# Minibinder variants against a hemerythrin-like domain-containing protein

The target was a hemerythrin-like domain-containing protein from Hypocreomycetidae.

Target sequence: MAPLTDAEFKAYNRLAEKMENFHGHFKRTWRFLEKVCEAEDLPDGIRLVDLINEGLSFCMSLEMHHNIEETYFFPLLARRMREFQVGNESPLLEQHRVIHKGLQELNNYLSVCRTSQSHFNCKSMKSKMSSWSDVLWEHLDDEVQSLGAENMRRYWTVDEMNHIYM

Starting binder sequence: SKSALEFLAKDRKEFLKMEMGFARNAAKHIKSEKALKLVEKILSIIEKGDLENFKEAKKFFKELRKEIKKKLKKEKQ

Co-folded model of the target and the binder:
């Protein structure tokens, strides 16, 4: 295929770049939560309730993001793109299913800890994160890759790209 | 550290602006004022971090999913 011009590349790569910005937030928050749990002591100036609230905010934010993707964004892409269609051959949707389960478990644990902080311990939180961490990180990269310019140009024109809303 | 929490709070605000834009674009595309109002309720809950409203946010997520699916089916027709 012919090389993309700079203007064509910007149009075809637009969704991947925007998605990467969303994913940056999730990656930075995850690393913070993971680091605090691995240290097994709260850093100076961080209360336990602050950590719990940060984890709950993470769960709600990722849940909302994935809900919009599954109900709006992915169905539009799935009109042409196999990568976003329901089925065992769509690793993105299978990854979402695993992530939803992980989010439910982490959220339920932290919700109990929010009402009774004596239930919190770093080993439990690490367990609630580590069981799906590899799938999350793989998914955050795989989704961006699927939205990359060279893949999108296979399915859409530049004009059509301008009418895919994110 | 305290500065890490301050960084993450600022980072979350920027994320929520992007997510609000994503959801508003979806609501505008499907021409649904109901969807836009649901998005704003959910984002307000996330921004405030109010644990007591988490179950309510899940109800709003379910309503939003139904509204988007309904409108997208009509758009395809």
């Amino acid at each position: 295929m012919a090389p993309l011009t700079d203007a064509e590349f910007k149009a075809y790569n637009r969704l991947a770049e925007k998605m990467e910005n969303f994913h940056g937030h999730f990656k930075r928050t995850w690393r913070f939560l993971e680091k605090v749990c691995e240290a097994e002591d709260l850093p100076d100036g961080i209360r336990l309730v602050d950590l719990i609230n940060e984890g709950l905010s993470f769960c709600m934010s990722l849940e909302m993001h994935h809900n919009i993707e599954e109900t709006y964004f992915f169905p539009l892409l799935a009109r042409r793109m196999r990568e976003f269609q329901v089925g065992n051959e769509s690793p993105l949707l299978e990854q979402h299913r695993v992530i939803h389960k992980g989010l439910q478990e982490l959220n339920n644990y932290l919700s109990v800890c929010r009402t009774s902080q004596s239930h919190f311990n770093c080993k439990s939180m690490k367990s609630k994160m580590s069981s799906w961490s590899d799938v999350l990180w793989e998914h955050l990269d795989d989704e961006v890759q699927s939205l990359g310019a060279e893949n999108m140009r296979r399915y859409w024109t530049v004009d059509e790209m301008n009418h895919i809303y994110m | 550290s305290k500065s890490a929490l301050e960084f993450l709070a600022k980072d979350r605000k920027e994320f929520l602006k992007m997510e609000m834009g994503f959801a508003r674009n979806a609501a505008k595309h499907i021409k649904s004022e109901k969807a836009l109002k649901l998005v704003e309720k959910i984002l307000s809950i996330i921004e405030k971090g109010d644990l007591e409203n988490f179950k309510e946010a899940k109800k709003f997520f379910k309503e939003l999913r139904k509204e988007i699916k309904k409108k997208l089916k009509k758009e395809k027709q």

Every structure and every effect on binding described here was predicted by computation, and none was measured.

## 1. K2R and A23S

The binder edits K2R and A23S were together predicted to be neutral and were not kept. In the binder's N-terminal loop, arginine preserved lysine's charge and its glancing approach to target D44, G45 and I46. In helix 1, S23 rested against target I68, which alanine had only grazed. Binder R65 also gained a salt bridge to target E70, without any net benefit.

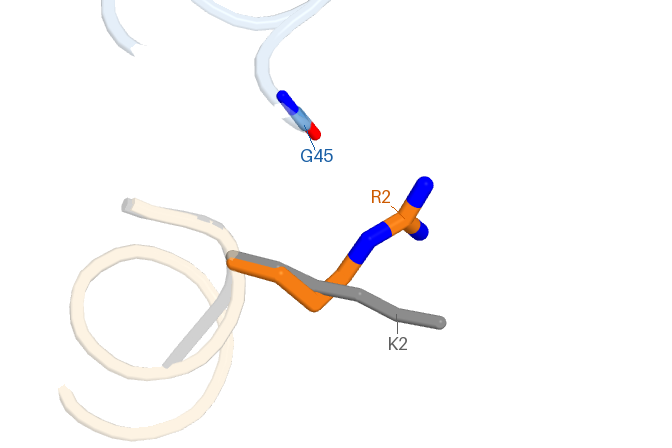
K2R is shown near target G45, with the old side chain in gray, the new one in orange and the target in blue. These views use one predicted model apiece and draw its polar contacts as dashes; some don't hold up in repeat predictions, and the text doesn't count them.

## 2. F54A

F54A, in binder helix 3, left the predicted binding about unchanged and was set aside. The phenylalanine had lain against target M60 and N107, whereas alanine made no lasting contact. The ring therefore seemed to contribute little.

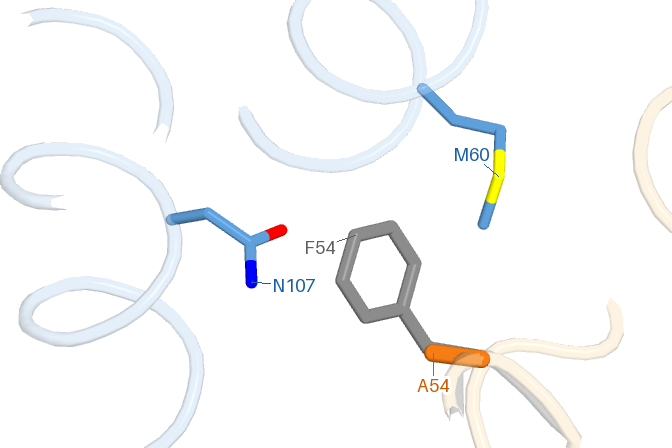
F54A is shown with target M60 and N107.

## 3. E19M

The calculation was indifferent to E19M in helix 1, so E19 stayed. Glutamate had touched target F22, M64 and H65 and hydrogen-bonded to H65. Methionine lost that bond but kept those neighbors and reached target I68. Elsewhere, binder L51 gained target N53 and L56, and binder E52 paired with target R114. Added contacts may have offset the lost hydrogen bond.

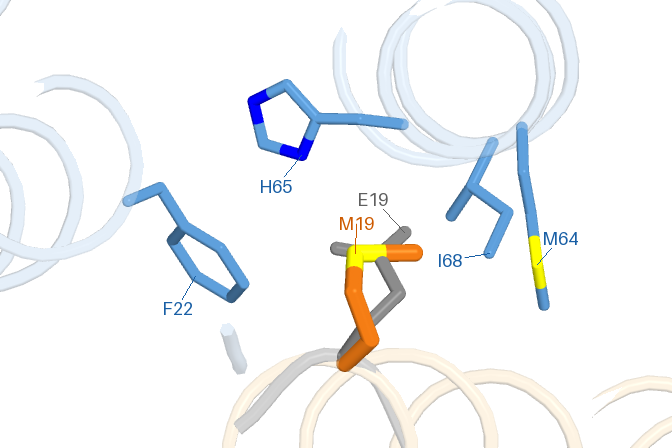
E19M is shown with target F22, M64, H65 and I68.

## 4. I42V

Shortening a helix 2 side chain with I42V was predicted to be neutral, and the starting binder remained the best design so far. Valine, smaller by a methylene, lost isoleucine's contact with target M64, while binder L72 picked up target T71. Neither change appeared to matter much.

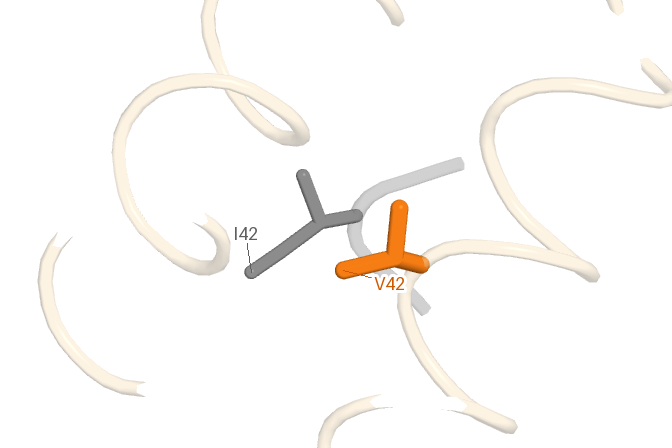
I42V is shown with the old binder overlaid on the new pose and no target residue close enough to draw.

## 5. F54M and E63K

F54M and E63K, both in helix 3, were predicted to stabilize the complex, and this variant became the best design so far. Methionine kept the contact with target M60 and traded target N107 for S57. Binder position 63 had no persistent target contact with either charge.

Nearby, binder L51 reached target L56, K55 met target M60, and K58 formed a salt bridge with the target's own E63, although binder F22 lost target H65. A flexible methionine may have fitted this surface better than a rigid ring, and the charge reversal may have suited an acidic neighborhood, but neither edit was tested alone.

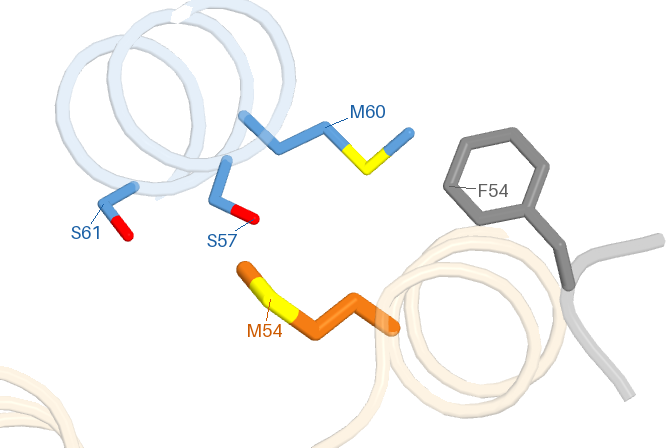
F54M is shown with target S57, M60 and S61, with the old binder overlaid on the new pose.

## 6. K31S and N53Q

The calculation favored K31S, in the loop after helix 1, combined with N53Q in helix 3, and both were carried forward. Neither position held a target contact before or after. New contacts appeared elsewhere: binder F15 with target H65, L16 with target M64, and M54 with target S61. The benefit was probably indirect, perhaps a change in how the helices settled, and could not be assigned to either edit.

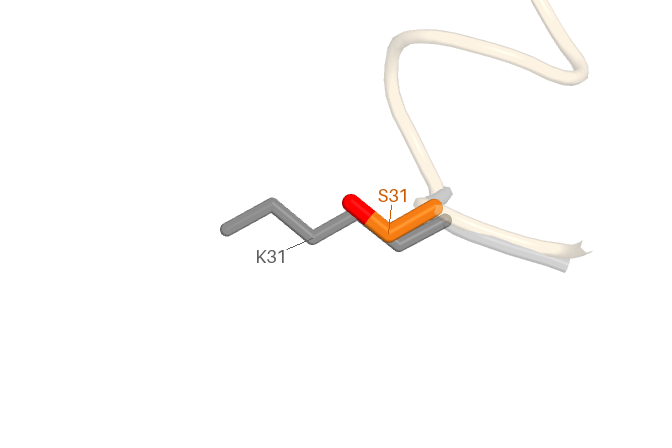
K31S is shown with no target residue near enough to draw.

## 7. F22N and I68V

F22N in helix 1 with I68V in helix 3 was predicted to destabilize the complex, and the pair was discarded. Binder F22 had nestled among target F22, I68, E69, Y72, F73 and M166. Asparagine retained only M166 and added a hydrogen bond to target K18. Binder V68 kept target Y72 but lost T71.

Along helix 1, F15 lost target S61, M18 lost target N21, and N25 lost its hydrogen bond to the target M166 backbone, though some contacts formed elsewhere. The penalty could have come from either edit or from their combination.

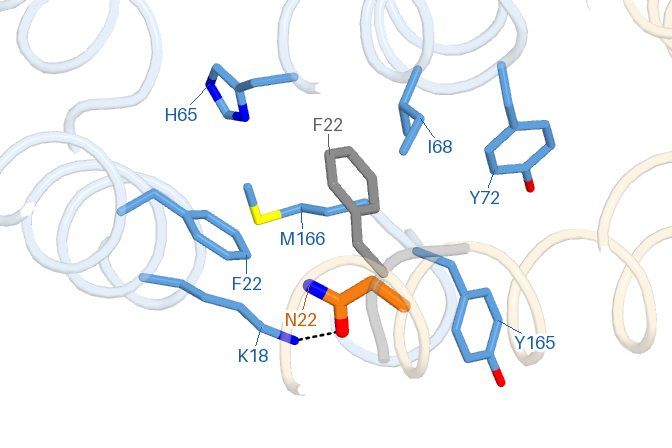
F22N is shown with target K18, F22, H65, I68, Y72, Y165 and M166.

## 8. K2I

K2I was predicted to be beneficial and joined the best design so far. Lysine had skimmed target D44, G45 and I46, while isoleucine made no stable contact. Farther along helix 1, E19 gained a hydrogen bond to the target H65 backbone, binder F22 regained H65, and A23 met target I68. Meanwhile, binder L5, R12 and F15 lost target F32, S57 and H65, respectively. The helix may have seated differently, but local contacts did not explain the gain.

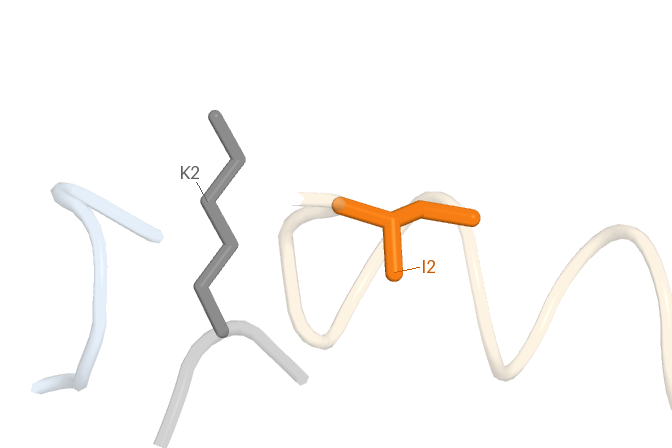
K2I is shown with the old binder overlaid on the new pose and no target residue within drawing range.

## 9. F7V

F7V, in helix 1, was disfavored by the calculation and dropped. The phenylalanine had leaned against target R28, and valine no longer engaged the target. An aromatic ring can shelter arginine's aliphatic stem or stack with its charged end, so that loss plausibly explained the penalty. Binder E19 also lost its bond to the target H65 backbone, and both E19 and A23 lost target I68. New contacts from binder R12, F15 and L16 did not compensate.

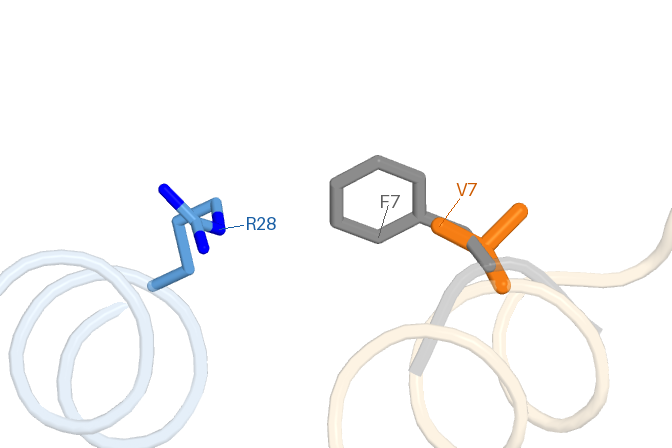
F7V is shown with target R28.

## 10. A4S

A4S, early in helix 1, made no appreciable predicted difference and was not adopted. Serine sat against target F32 just as alanine had, suggesting that a small side chain was adequate with or without a hydroxyl.

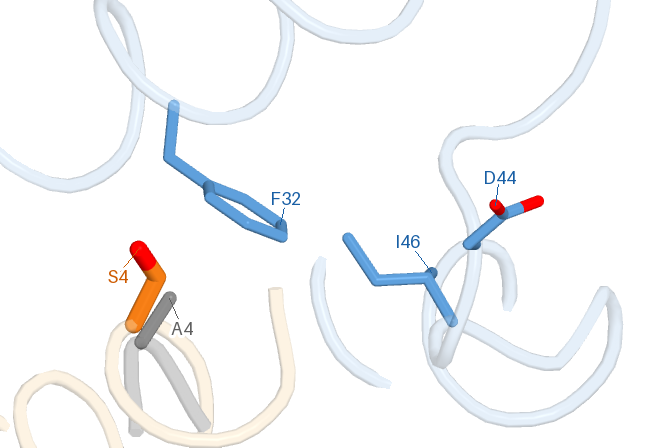
A4S is shown with target F32, D44 and I46.

## 11. F22W

Enlarging the binder's ring with F22W was predicted to be neutral, and phenylalanine was retained. Tryptophan kept target F22, H65, I68, E69, F73 and M166, exchanging Y72 for M19. Binder L5 regained target F32, while N25 stopped packing against target M166. The site accepted extra bulk without rewarding it.

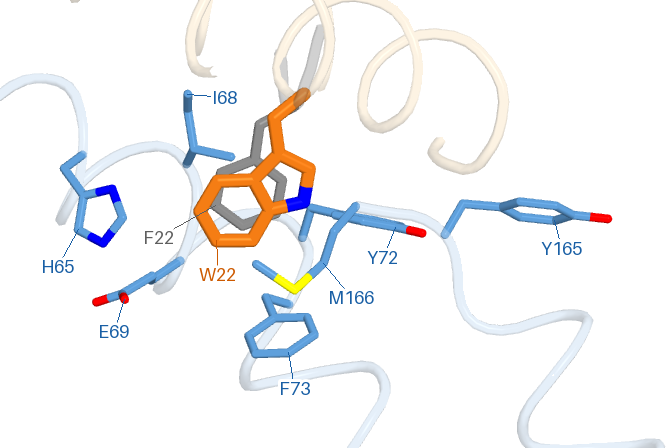
F22W is shown with target H65, I68, E69, Y72, F73, Y165 and M166.

## 12. R24Y and H29N

The helix 1 pair R24Y and H29N was neither favored nor disfavored by the calculation and was not kept. Binder position 24 had no sustained target contact as arginine or tyrosine. Binder H29 had touched target Y72 and Y165, while asparagine reached only Y72.

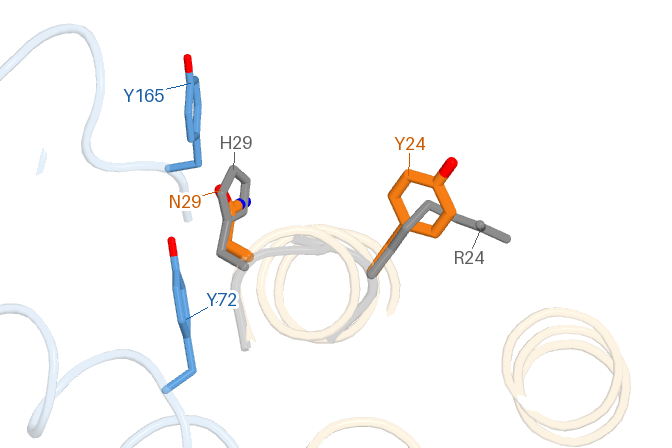
H29N and R24Y are shown with target Y72 and Y165.

## 13. H29N

On its own, H29N was also predicted to be neutral, leaving the best design so far unchanged. Asparagine again kept target Y72 and lost Y165. This suggested that the Y165 contact was dispensable and that R24Y had not masked a substantial effect.

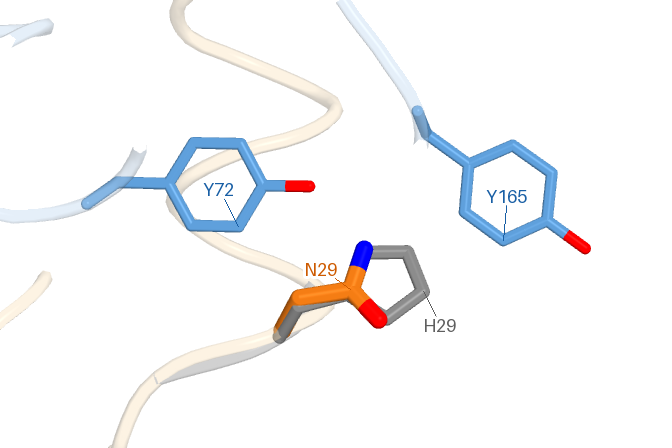
H29N is shown with target Y72 and Y165.

## 14. F22S

F22S had essentially no predicted effect and was not carried forward. Serine gave up the ring's extensive packing and merely brushed target F22, I68 and M166. Binder N25 moved its hydrogen bond from the backbone of target M166 to that of Y165, and binder H29 lost Y165.

The contacts did not explain this tolerance. It cautioned against blaming variant 7 on ring removal alone, since asparagine itself, I68V or the earlier background could have mattered.

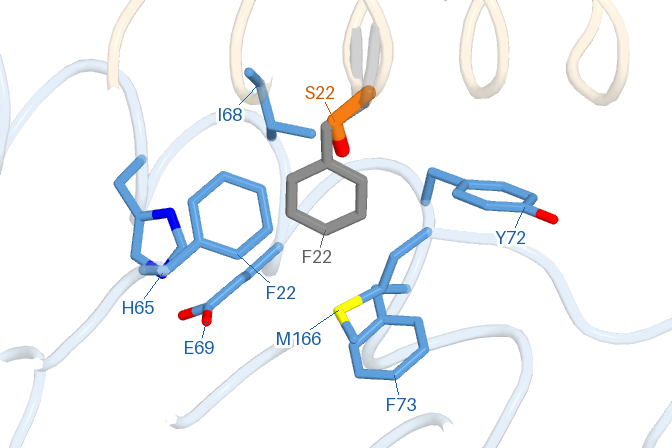
F22S is shown with target F22, H65, I68, E69, Y72, F73 and M166.

## 15. L51Y and F61K

Combining L51Y, in the loop before helix 3, with F61K within that helix was predicted to be deleterious, and neither was kept. Leucine had fitted against target N53, L56, S57 and M60, whereas tyrosine touched only target R114. The backbone of binder D50 also lost its hydrogen bond to R114. Binder F61 had only grazed target M64, and lysine made no enduring contact. Tyrosine may have been too bulky for leucine's niche, or lysine may have disturbed the binder's own packing; the two were not separated.

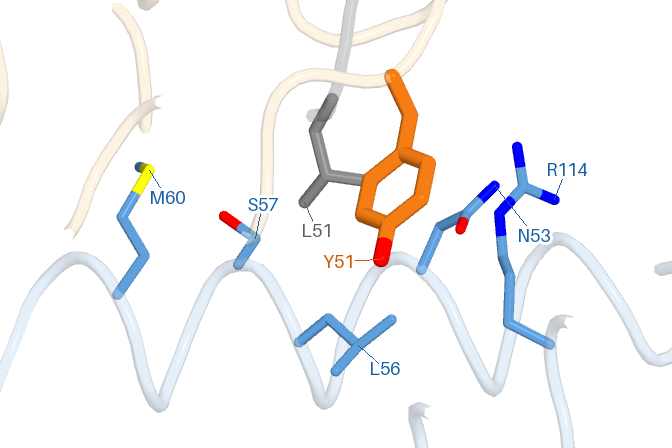
L51Y is shown with target N53, L56, S57, M60 and R114.

## The resulting design

The best design overall was variant 8, carrying K2I, K31S, N53Q, F54M and E63K. The calculation favored it far above the start, with a confidently predicted interface.

Final binder sequence: SISALEFLAKDRKEFLKMEMGFARNAAKHISSEKALKLVEKILSIIEKGDLEQMKEAKKFFKKLRKEIKKKLKKEKQ

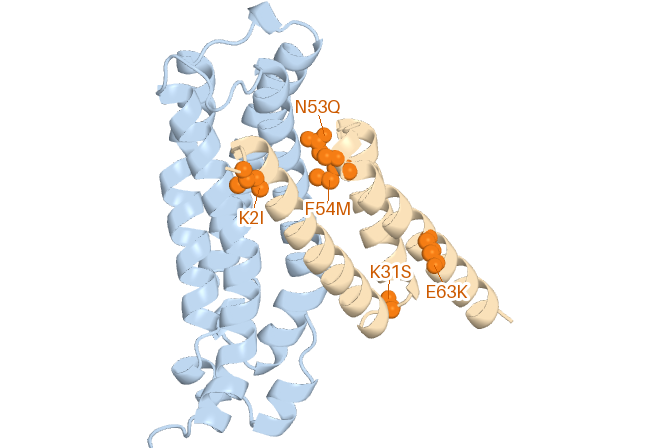
The final complex is shown with the target in pale blue, the binder in pale orange and the changed side chains as orange spheres.

## What the predictions favored

Binder helix 1 carried much of the modelled interface. An aromatic residue at position 7, beside target R28, had the clearest support, since valine alone was disfavored. Binder D11 and R12 formed salt bridges with target R28 and E54, L8 covered target F32, and F15 lay among target F22, H25, F26 and S61. These residues were never edited, so their importance was inferred from contacts alone.

Around target M60, the predictions favored designs with aliphatic L51 and flexible M54, along with loop backbone hydrogen bonds to target R114. Helix 2 added nonpolar L38, I42 and I45 along target M60 to T71, plus a salt bridge from K41 to target E63.

Binder position 4 accepted alanine or serine, 19 glutamate or methionine, and 29 histidine or asparagine. Position 22 accepted phenylalanine, tryptophan or serine, so extensive contact did not imply necessity. Conversely, the favored designs carried I2, S31, Q53 and K63, none of which held a steady target contact. The predictions argued for avoiding F7V, the F22N and I68V pair, and the L51Y and F61K pair.